# A nanobody against a Bifidobacterium adolescentis XRE family transcriptional regulator

Target sequence: MTYGNINDMASARIRAVMAAQNIPVAKVAEVWHQSVDMASRRINGTVELKLSEIDAFASNTGYKPIDFLADRFEIKMPALADVA

Starting nanobody (VHH): QVQLQESGGGLVQAGGSLRLSCAASGSLSSVNIMGWYRQAPGKEREFVAGILDDGSTSYADSVKGRFTISRDNAKNTVYLQMNSLKPEDTAVYYCAVMEYDIDDYDPNDINFPNYWGQGTQVTVSS

Predicted starting complex, target first:
């Protein structure tokens, strides 16, 4: 997979982690102390991410900030499925 | 909506191999994870392997070195090559898809994974 720039790569990895951990946008907005609309724009790459936003997301999801910026990425999956 | 169609399960002797396939119908988001969970009788449904649309993989410790996950993004199909099978691998194997959906703002919607296949039985005899 090819990304257009490092911000597109980081935001795509944030979206991947949100999918893997079933994290809604509203929860990320809480972490970033932002409105849902502000958080959504950063998650989707419309507005560039700050390093502090990457750091806070990483801390809350079990990653190091560098994981979102490195050449390779390893997605962490929940060990058990939450089936209804 | 995405529907998942699994194939490749069956009965195999210990030490043998099987290859599972799962095709997703419909469009997946540009960020998605396809993968496999399994459930043995009386146990919880546990993670086996997953692969992100960029090709990065994740494996449960119990299958590392024996199972290989791969995907064909053009066909939206995920594969699980299972080698050196053991009786403890006996389970129903479920294809799963997790995707980021920008339009899903419901914080109380905890559907994880987003989509499941119907499952395929793998039975490993000694």

The site had a helical part, including target Arg15, Ala19 and Asn44, and a loop part, comprising Met1, Tyr3 and Phe73 to Ala81. The binder's CDR1 and CDR3 mainly faced the helices, while CDR2 and the framework lay along the long loop. Numbering is sequential along each chain and follows no antibody scheme.

Nothing was measured: every structure and outcome here came from a computational prediction.

## CDR2 and binder position 112

The first mutant combined S58M and F112H, which on this prediction would make binding far weaker than in the starting design. Binder Ser58 had hydrogen-bonded to the backbone of target Ile75, and binder Phe112 had rested against target Asn22. The mutant could not be placed reliably, and neither replacement could be blamed alone.

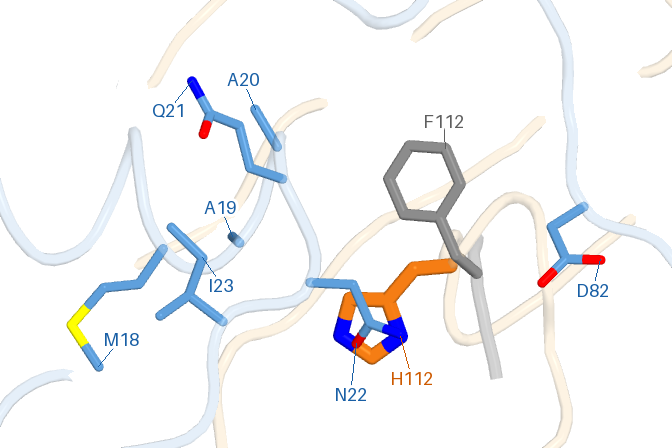
F112H overlaid on the earlier pose near target Ala19 and Asn22, with the old side chain gray, the new one orange and target residues blue. The close-ups each come from a single predicted structure, whose polar contacts are dashed; the text goes by what most predictions agree on, which may be fewer bonds.

What D54G with F112N did, basically, was cut predicted binding sharply. Glycine could not supply the side-chain hydrogen bond from binder Asp54 to target Tyr3, and asparagine took away an aromatic ring. Either loss may have mattered, but no dependable complex emerged. The starting design remained the current lead.

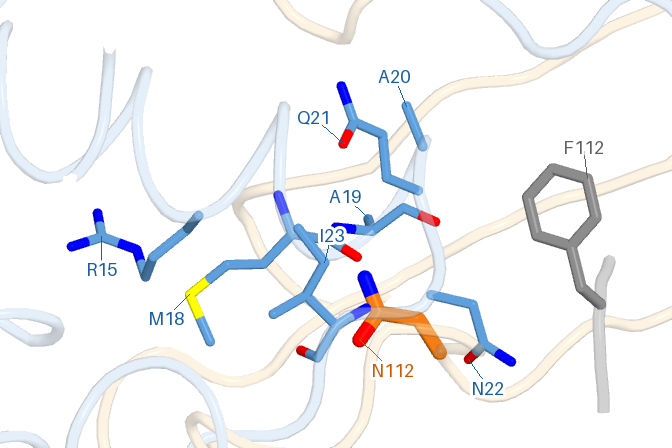
F112N overlaid on the earlier pose near target Met18, Ala19 and Asn22.

## CDR1 at the helix, CDR2 along the loop

After V31Q, the binder was predicted to hold the target more tightly than the current lead did. In CDR1, Val31 had touched target Ala12, Arg15 and Ala16, whereas glutamine hydrogen-bonded to Arg15, its amide plausibly a better partner for arginine. The backbone of binder Tyr100 also gained a bond to Arg15, although CDR2 lost contacts, including the bond to target Tyr3. V31Q was carried forward.

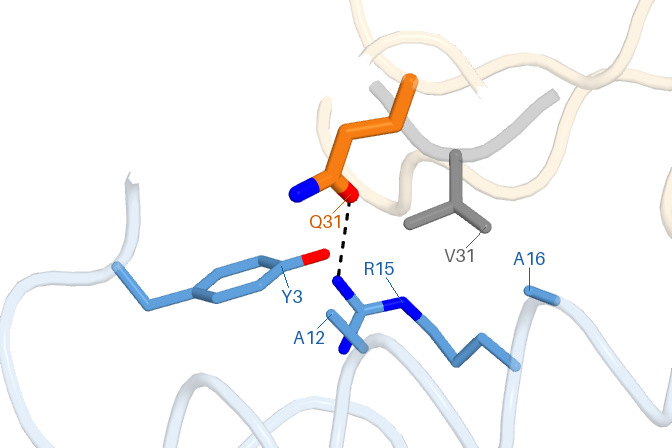
V31Q beside target Tyr3, Ala12, Arg15 and Ala16.

Adding S30D and S58D would, on this prediction, make binding stronger. Binder position 30 had no consistent target contact before or after. Asp58 traded serine's bond to the target Ile75 backbone for one to the Met77 backbone and lay against Ile75, Lys76 and Met77, while binder Ser56 picked up the Ile75 backbone. A short carboxylate suits a backbone NH, though this pair alone could not assign credit. Both replacements were kept.

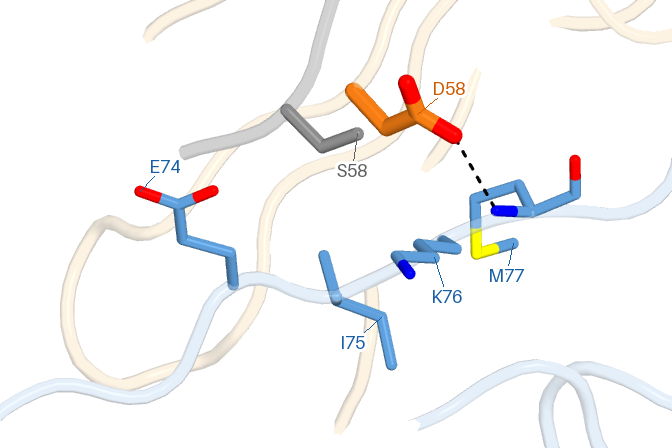
S58D beside target Ile75, Lys76 and Met77.

L52P with D58R greatly reduced modelled binding and was dropped. Binder Leu52 had leaned on target Ile75, which Asp58 also touched. Proline might have distorted CDR2, and arginine reversed the charge while adding bulk, but there was no trustworthy structure to check either idea.

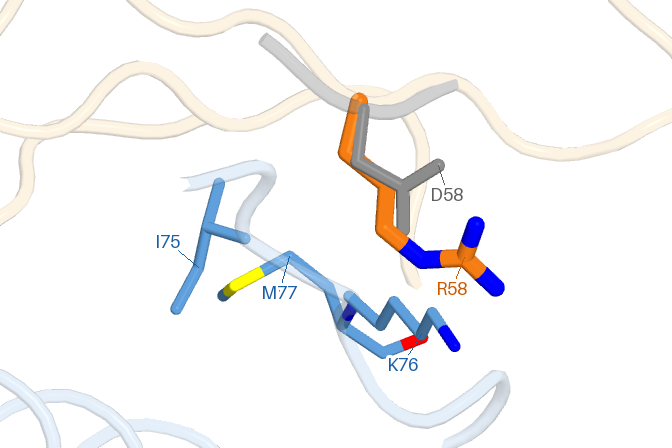
D58R overlaid on the earlier pose near target Ile75, Lys76 and Met77.

After the reversion Q31V, the binder was expected to hold on far more loosely than the current lead. Valine's side chain could not hydrogen-bond to target Arg15, and no convincing placement was found. The size of the drop was unexplained, since the starting design had docked with valine there. Gln31 stayed.

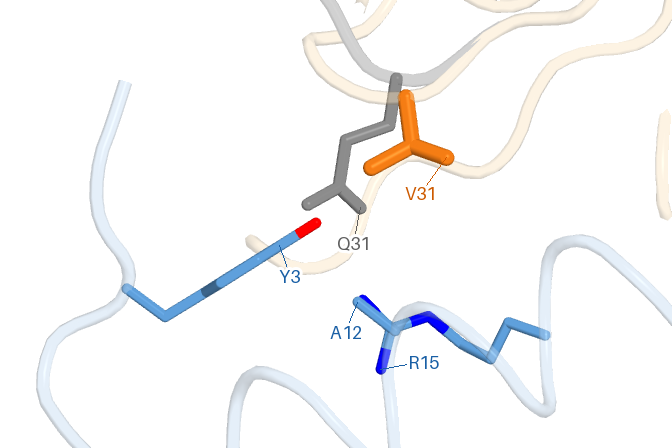
Q31V overlaid on the earlier pose near target Tyr3, Ala12 and Arg15.

## CDR3 and the residues facing target Ile75

On this prediction, I110V would make binding essentially no different. In CDR3, Ile110 had only grazed target Val25. The smaller valine met target Pro24, and binder Asn111 gained a hydrogen bond to target Asn22, apparently with little net benefit. It was not adopted.

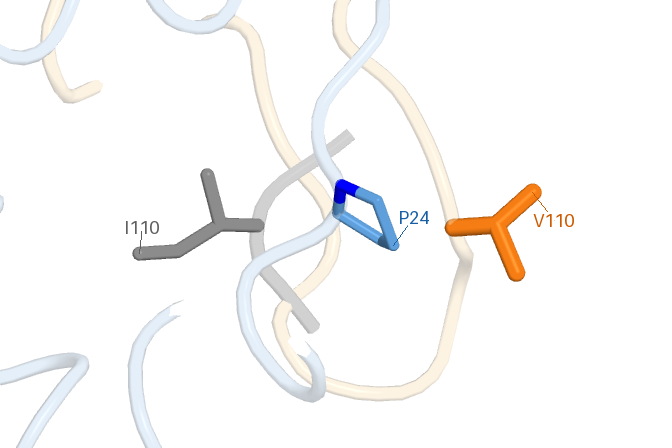
I110V near target Pro24, with the old binder overlaid on the new pose.

What D58S with F112N did was reduce computed binding. Ser58 returned to the target Ile75 backbone, giving up Lys76 and Met77, and binder Ser56 lost its Ile75 bond. Phe112 had by now been covering target Arg15, Met18 and Ala19, while asparagine merely brushed the latter two. Binder Tyr105 gained contacts with Arg15 and Met18, evidently too little to compensate, and the pair was discarded.

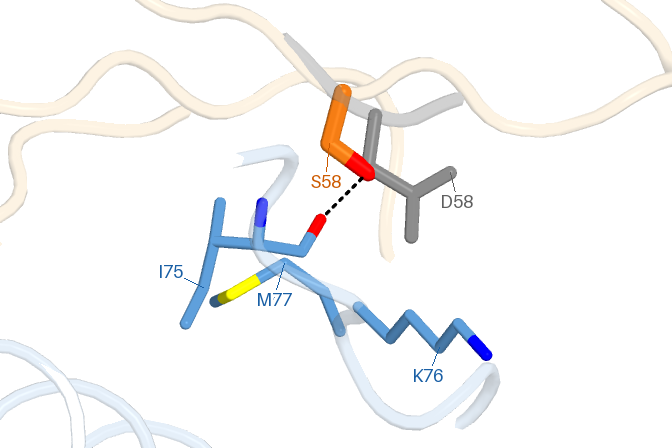
D58S beside target Ile75, Lys76 and Met77.

After P107G, the modelled grip was about as tight as the current lead's. Binder Pro107 had only skimmed target Ser40, so glycine's lack of a stable contact probably cost little. Framework Trp116 gained contact with target Val83, but the lead was unchanged.

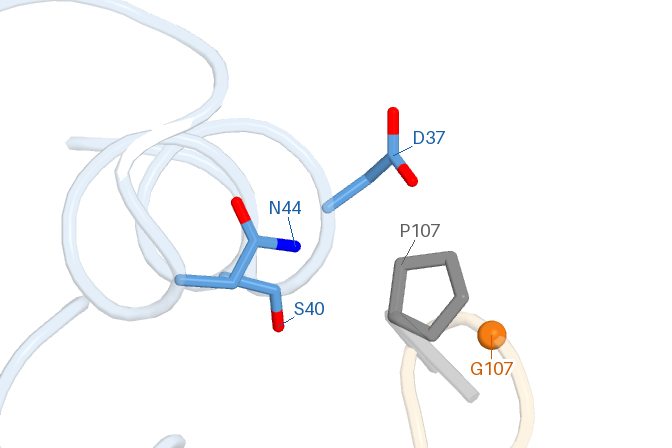
P107G near target Asp37, Ser40 and Asn44.

L52V was predicted to make no real difference. Valine touched target Ile75 as leucine had, suggesting that a smaller hydrophobic side chain could do the same job in CDR2. Leu52 was retained.

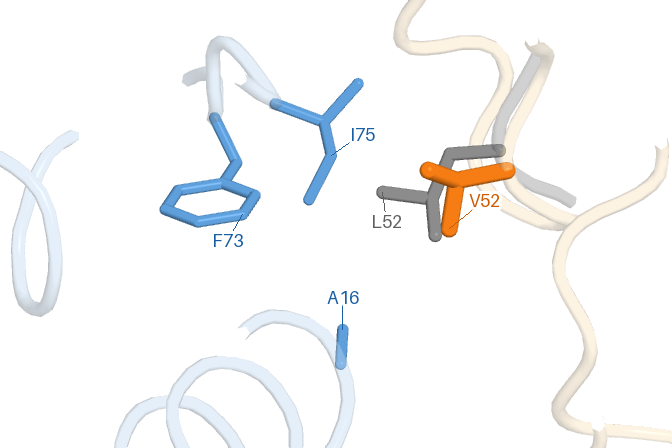
L52V near target Ala16, Phe73 and Ile75.

The effect of D58E was to lower predicted binding. Aspartate's bond to the target Met77 backbone disappeared, and the longer glutamate put its negative charge near target Glu74. Binder Leu52 and Ser56 also lost their Ile75 contacts. Reach therefore seemed to matter even at equal charge, and Asp58 stayed.

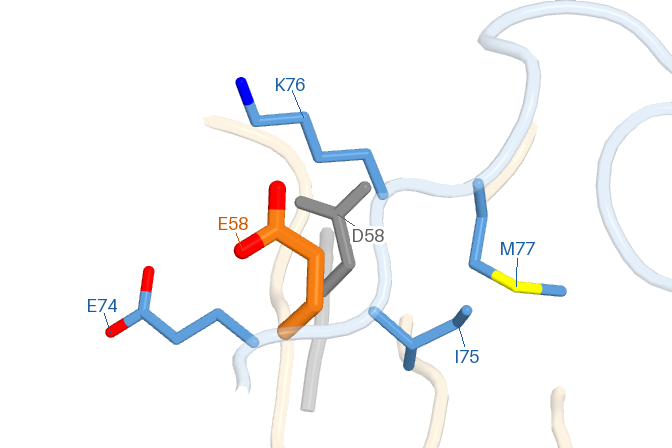
D58E beside target Glu74 through Met77.

## Around target Arg15 and the loop backbone

After Q31E, the binder was predicted to hold on more loosely than the current lead. Glutamate turned the hydrogen bond with target Arg15 into a salt bridge and also bonded to target Tyr3, but framework Arg45 lost its backbone bond and packing with target Ala81. That loss, or the cost of desolvating a charge, may have outweighed the attractive local contacts. Gln31 was kept.

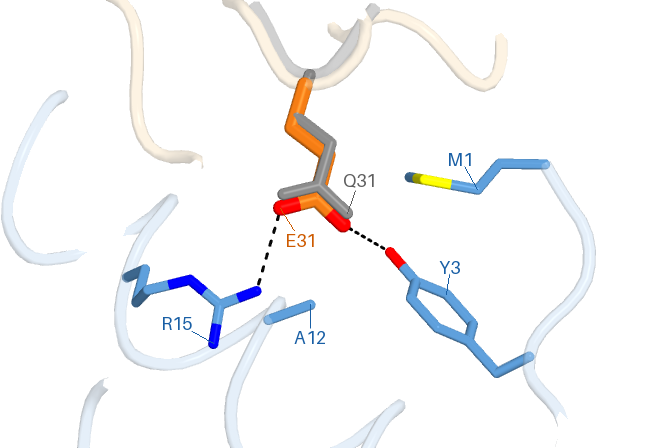
Q31E beside target Met1, Tyr3, Ala12 and Arg15.

On this prediction, Y100M would make binding much weaker. In CDR3, Tyr100 had lain against target Arg15 and Ala16, with its backbone bonded to Arg15. Methionine gave no reliable complex, perhaps because a flexible chain could not replace the broad ring, and was rejected.

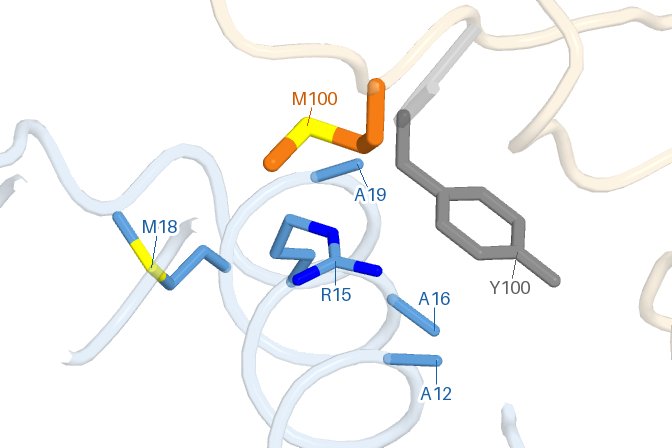
Y100M near target Ala12, Arg15 and Ala16.

What D58S did on its own was weaken modelled binding. Serine again bonded to the backbone of target Ile75 instead of Met77, and binder Ser56 again lost its Ile75 bond. With binder Asp30 still present, this isolated a benefit from Asp58, which remained in the lead.

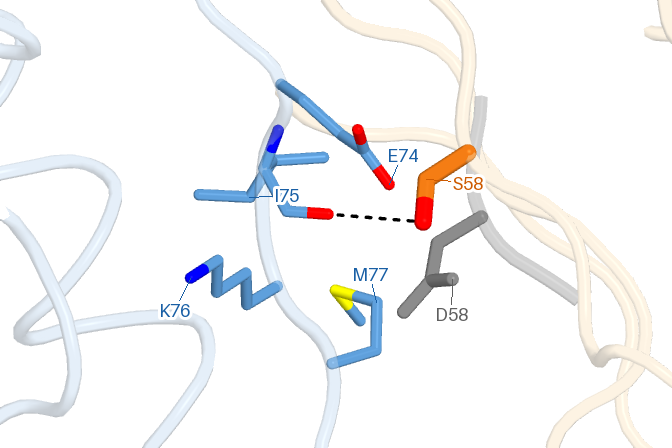
D58S beside target Glu74, Ile75, Lys76 and Met77.

After S56K with I102G, the computed hold was far looser than the current lead's. Binder Ser56 had bonded to the backbones of target Phe73 and Ile75, and binder Ile102 had sat against target Arg15 and Asn44. Lysine may have crowded the loop, or glycine may have cost packing. No credible placement emerged, and neither was kept.

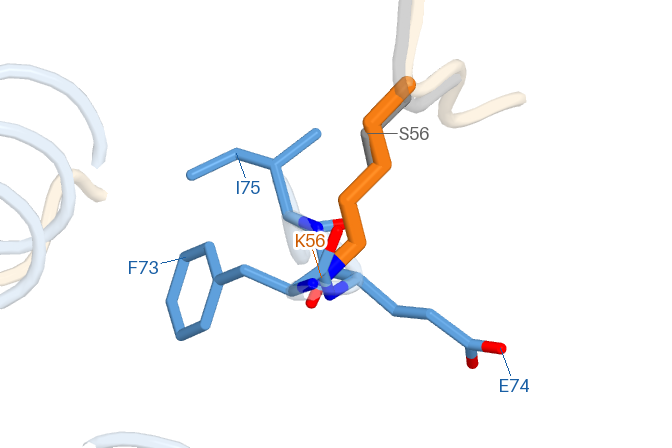
S56K overlaid on the earlier pose near target Phe73, Glu74 and Ile75.

Y100V was predicted to make binding far weaker. The mutant found no settled position, and short, branched valine presumably could not cover target Arg15 and Ala16 as tyrosine had. Together with the methionine result, this suggested that hydrophobicity alone was insufficient. Tyr100 stayed.

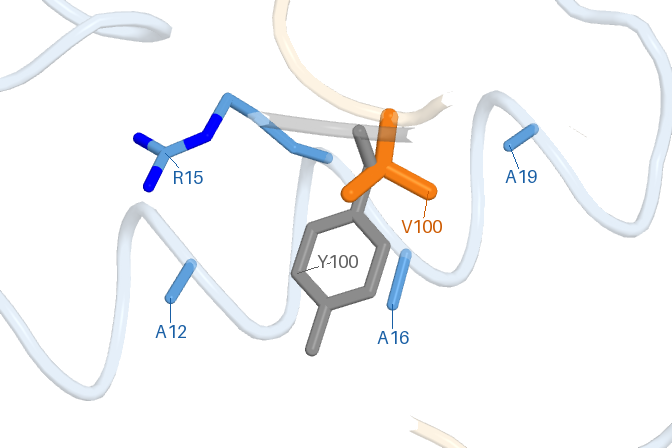
Y100V near target Arg15, Ala16 and Ala19.

## CDR3 near target Val25, Ser40 and Asn44

What I110M did, basically, was leave predicted binding as it was. Where isoleucine had made glancing contact, methionine nestled against target Val25 and Val36 and formed a main-chain hydrogen bond with Val25. The contacts did not explain the lack of gain, and Ile110 was retained.

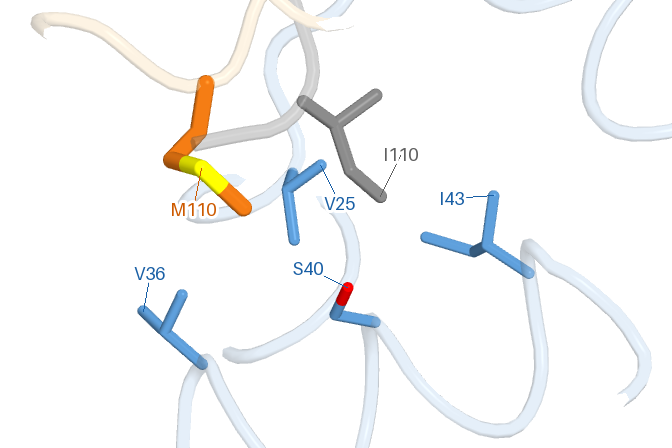
I110M near target Val25, Val36, Ser40 and Ile43.

After Y105S, the binder was predicted to hold on more tightly than the current lead. Tyr105 had hydrogen-bonded to target Ser40 and pressed against Ser40 and Asn44, whereas serine made no lasting contact. However, binder Asn108 and the backbone of binder Pro107 now bonded to Asn44, so removing the ring may have let CDR3 settle better. Y105S was kept.

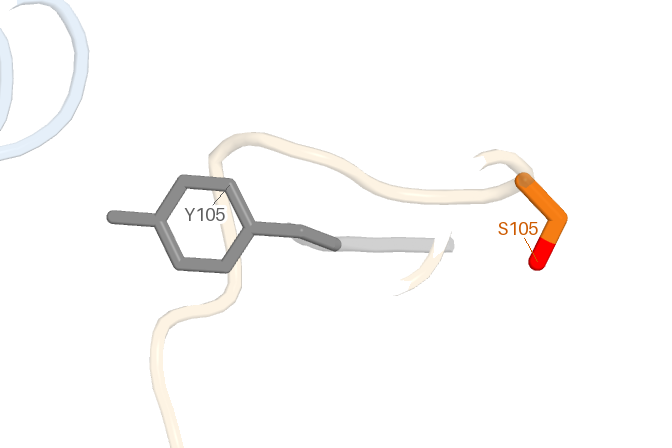
Y105S with the old binder overlaid on the new pose and no target residue near enough to draw.

## The whole interface

The best design carried S30D, V31Q, S58D and Y105S. It had a confidently modelled interface and was predicted to bind far better than the starting nanobody.

Final sequence: QVQLQESGGGLVQAGGSLRLSCAASGSLSDQNIMGWYRQAPGKEREFVAGILDDGSTDYADSVKGRFTISRDNAKNTVYLQMNSLKPEDTAVYYCAVMEYDIDDSDPNDINFPNYWGQGTQVTVSS

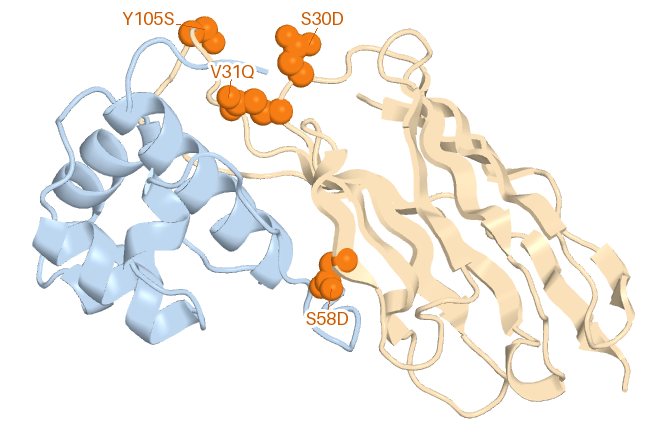
The final complex, with the target pale blue, the binder pale orange and side chains changed from the start as orange spheres.

Along the target's helices, the predictions favored a neutral glutamine at binder position 31 to bond with target Arg15, and tyrosine at 100 to cover Arg15 and Ala16. A small serine at 105 was preferred, apparently letting its neighbors reach target Asn44. Binder Ile102 and Phe112 supplied hydrophobic packing, though neither was changed alone.

Along the target's long loop, they favored a short aspartate at binder position 58, with Ser56 also bonding to the target backbone. Framework Arg45 and Phe47, never varied, paired with the main chain of target Ala81 and Ala79, respectively. Binder positions 52, 107 and 110 tolerated the single replacements tried.

On these predictions, the things to avoid were valine or glutamate at 31, serine or glutamate at 58, and methionine or valine at 100. Proline at 52 and long side chains at 56 or 58 were also suspect, although proline, lysine, methionine and arginine appeared at those positions only in double mutants.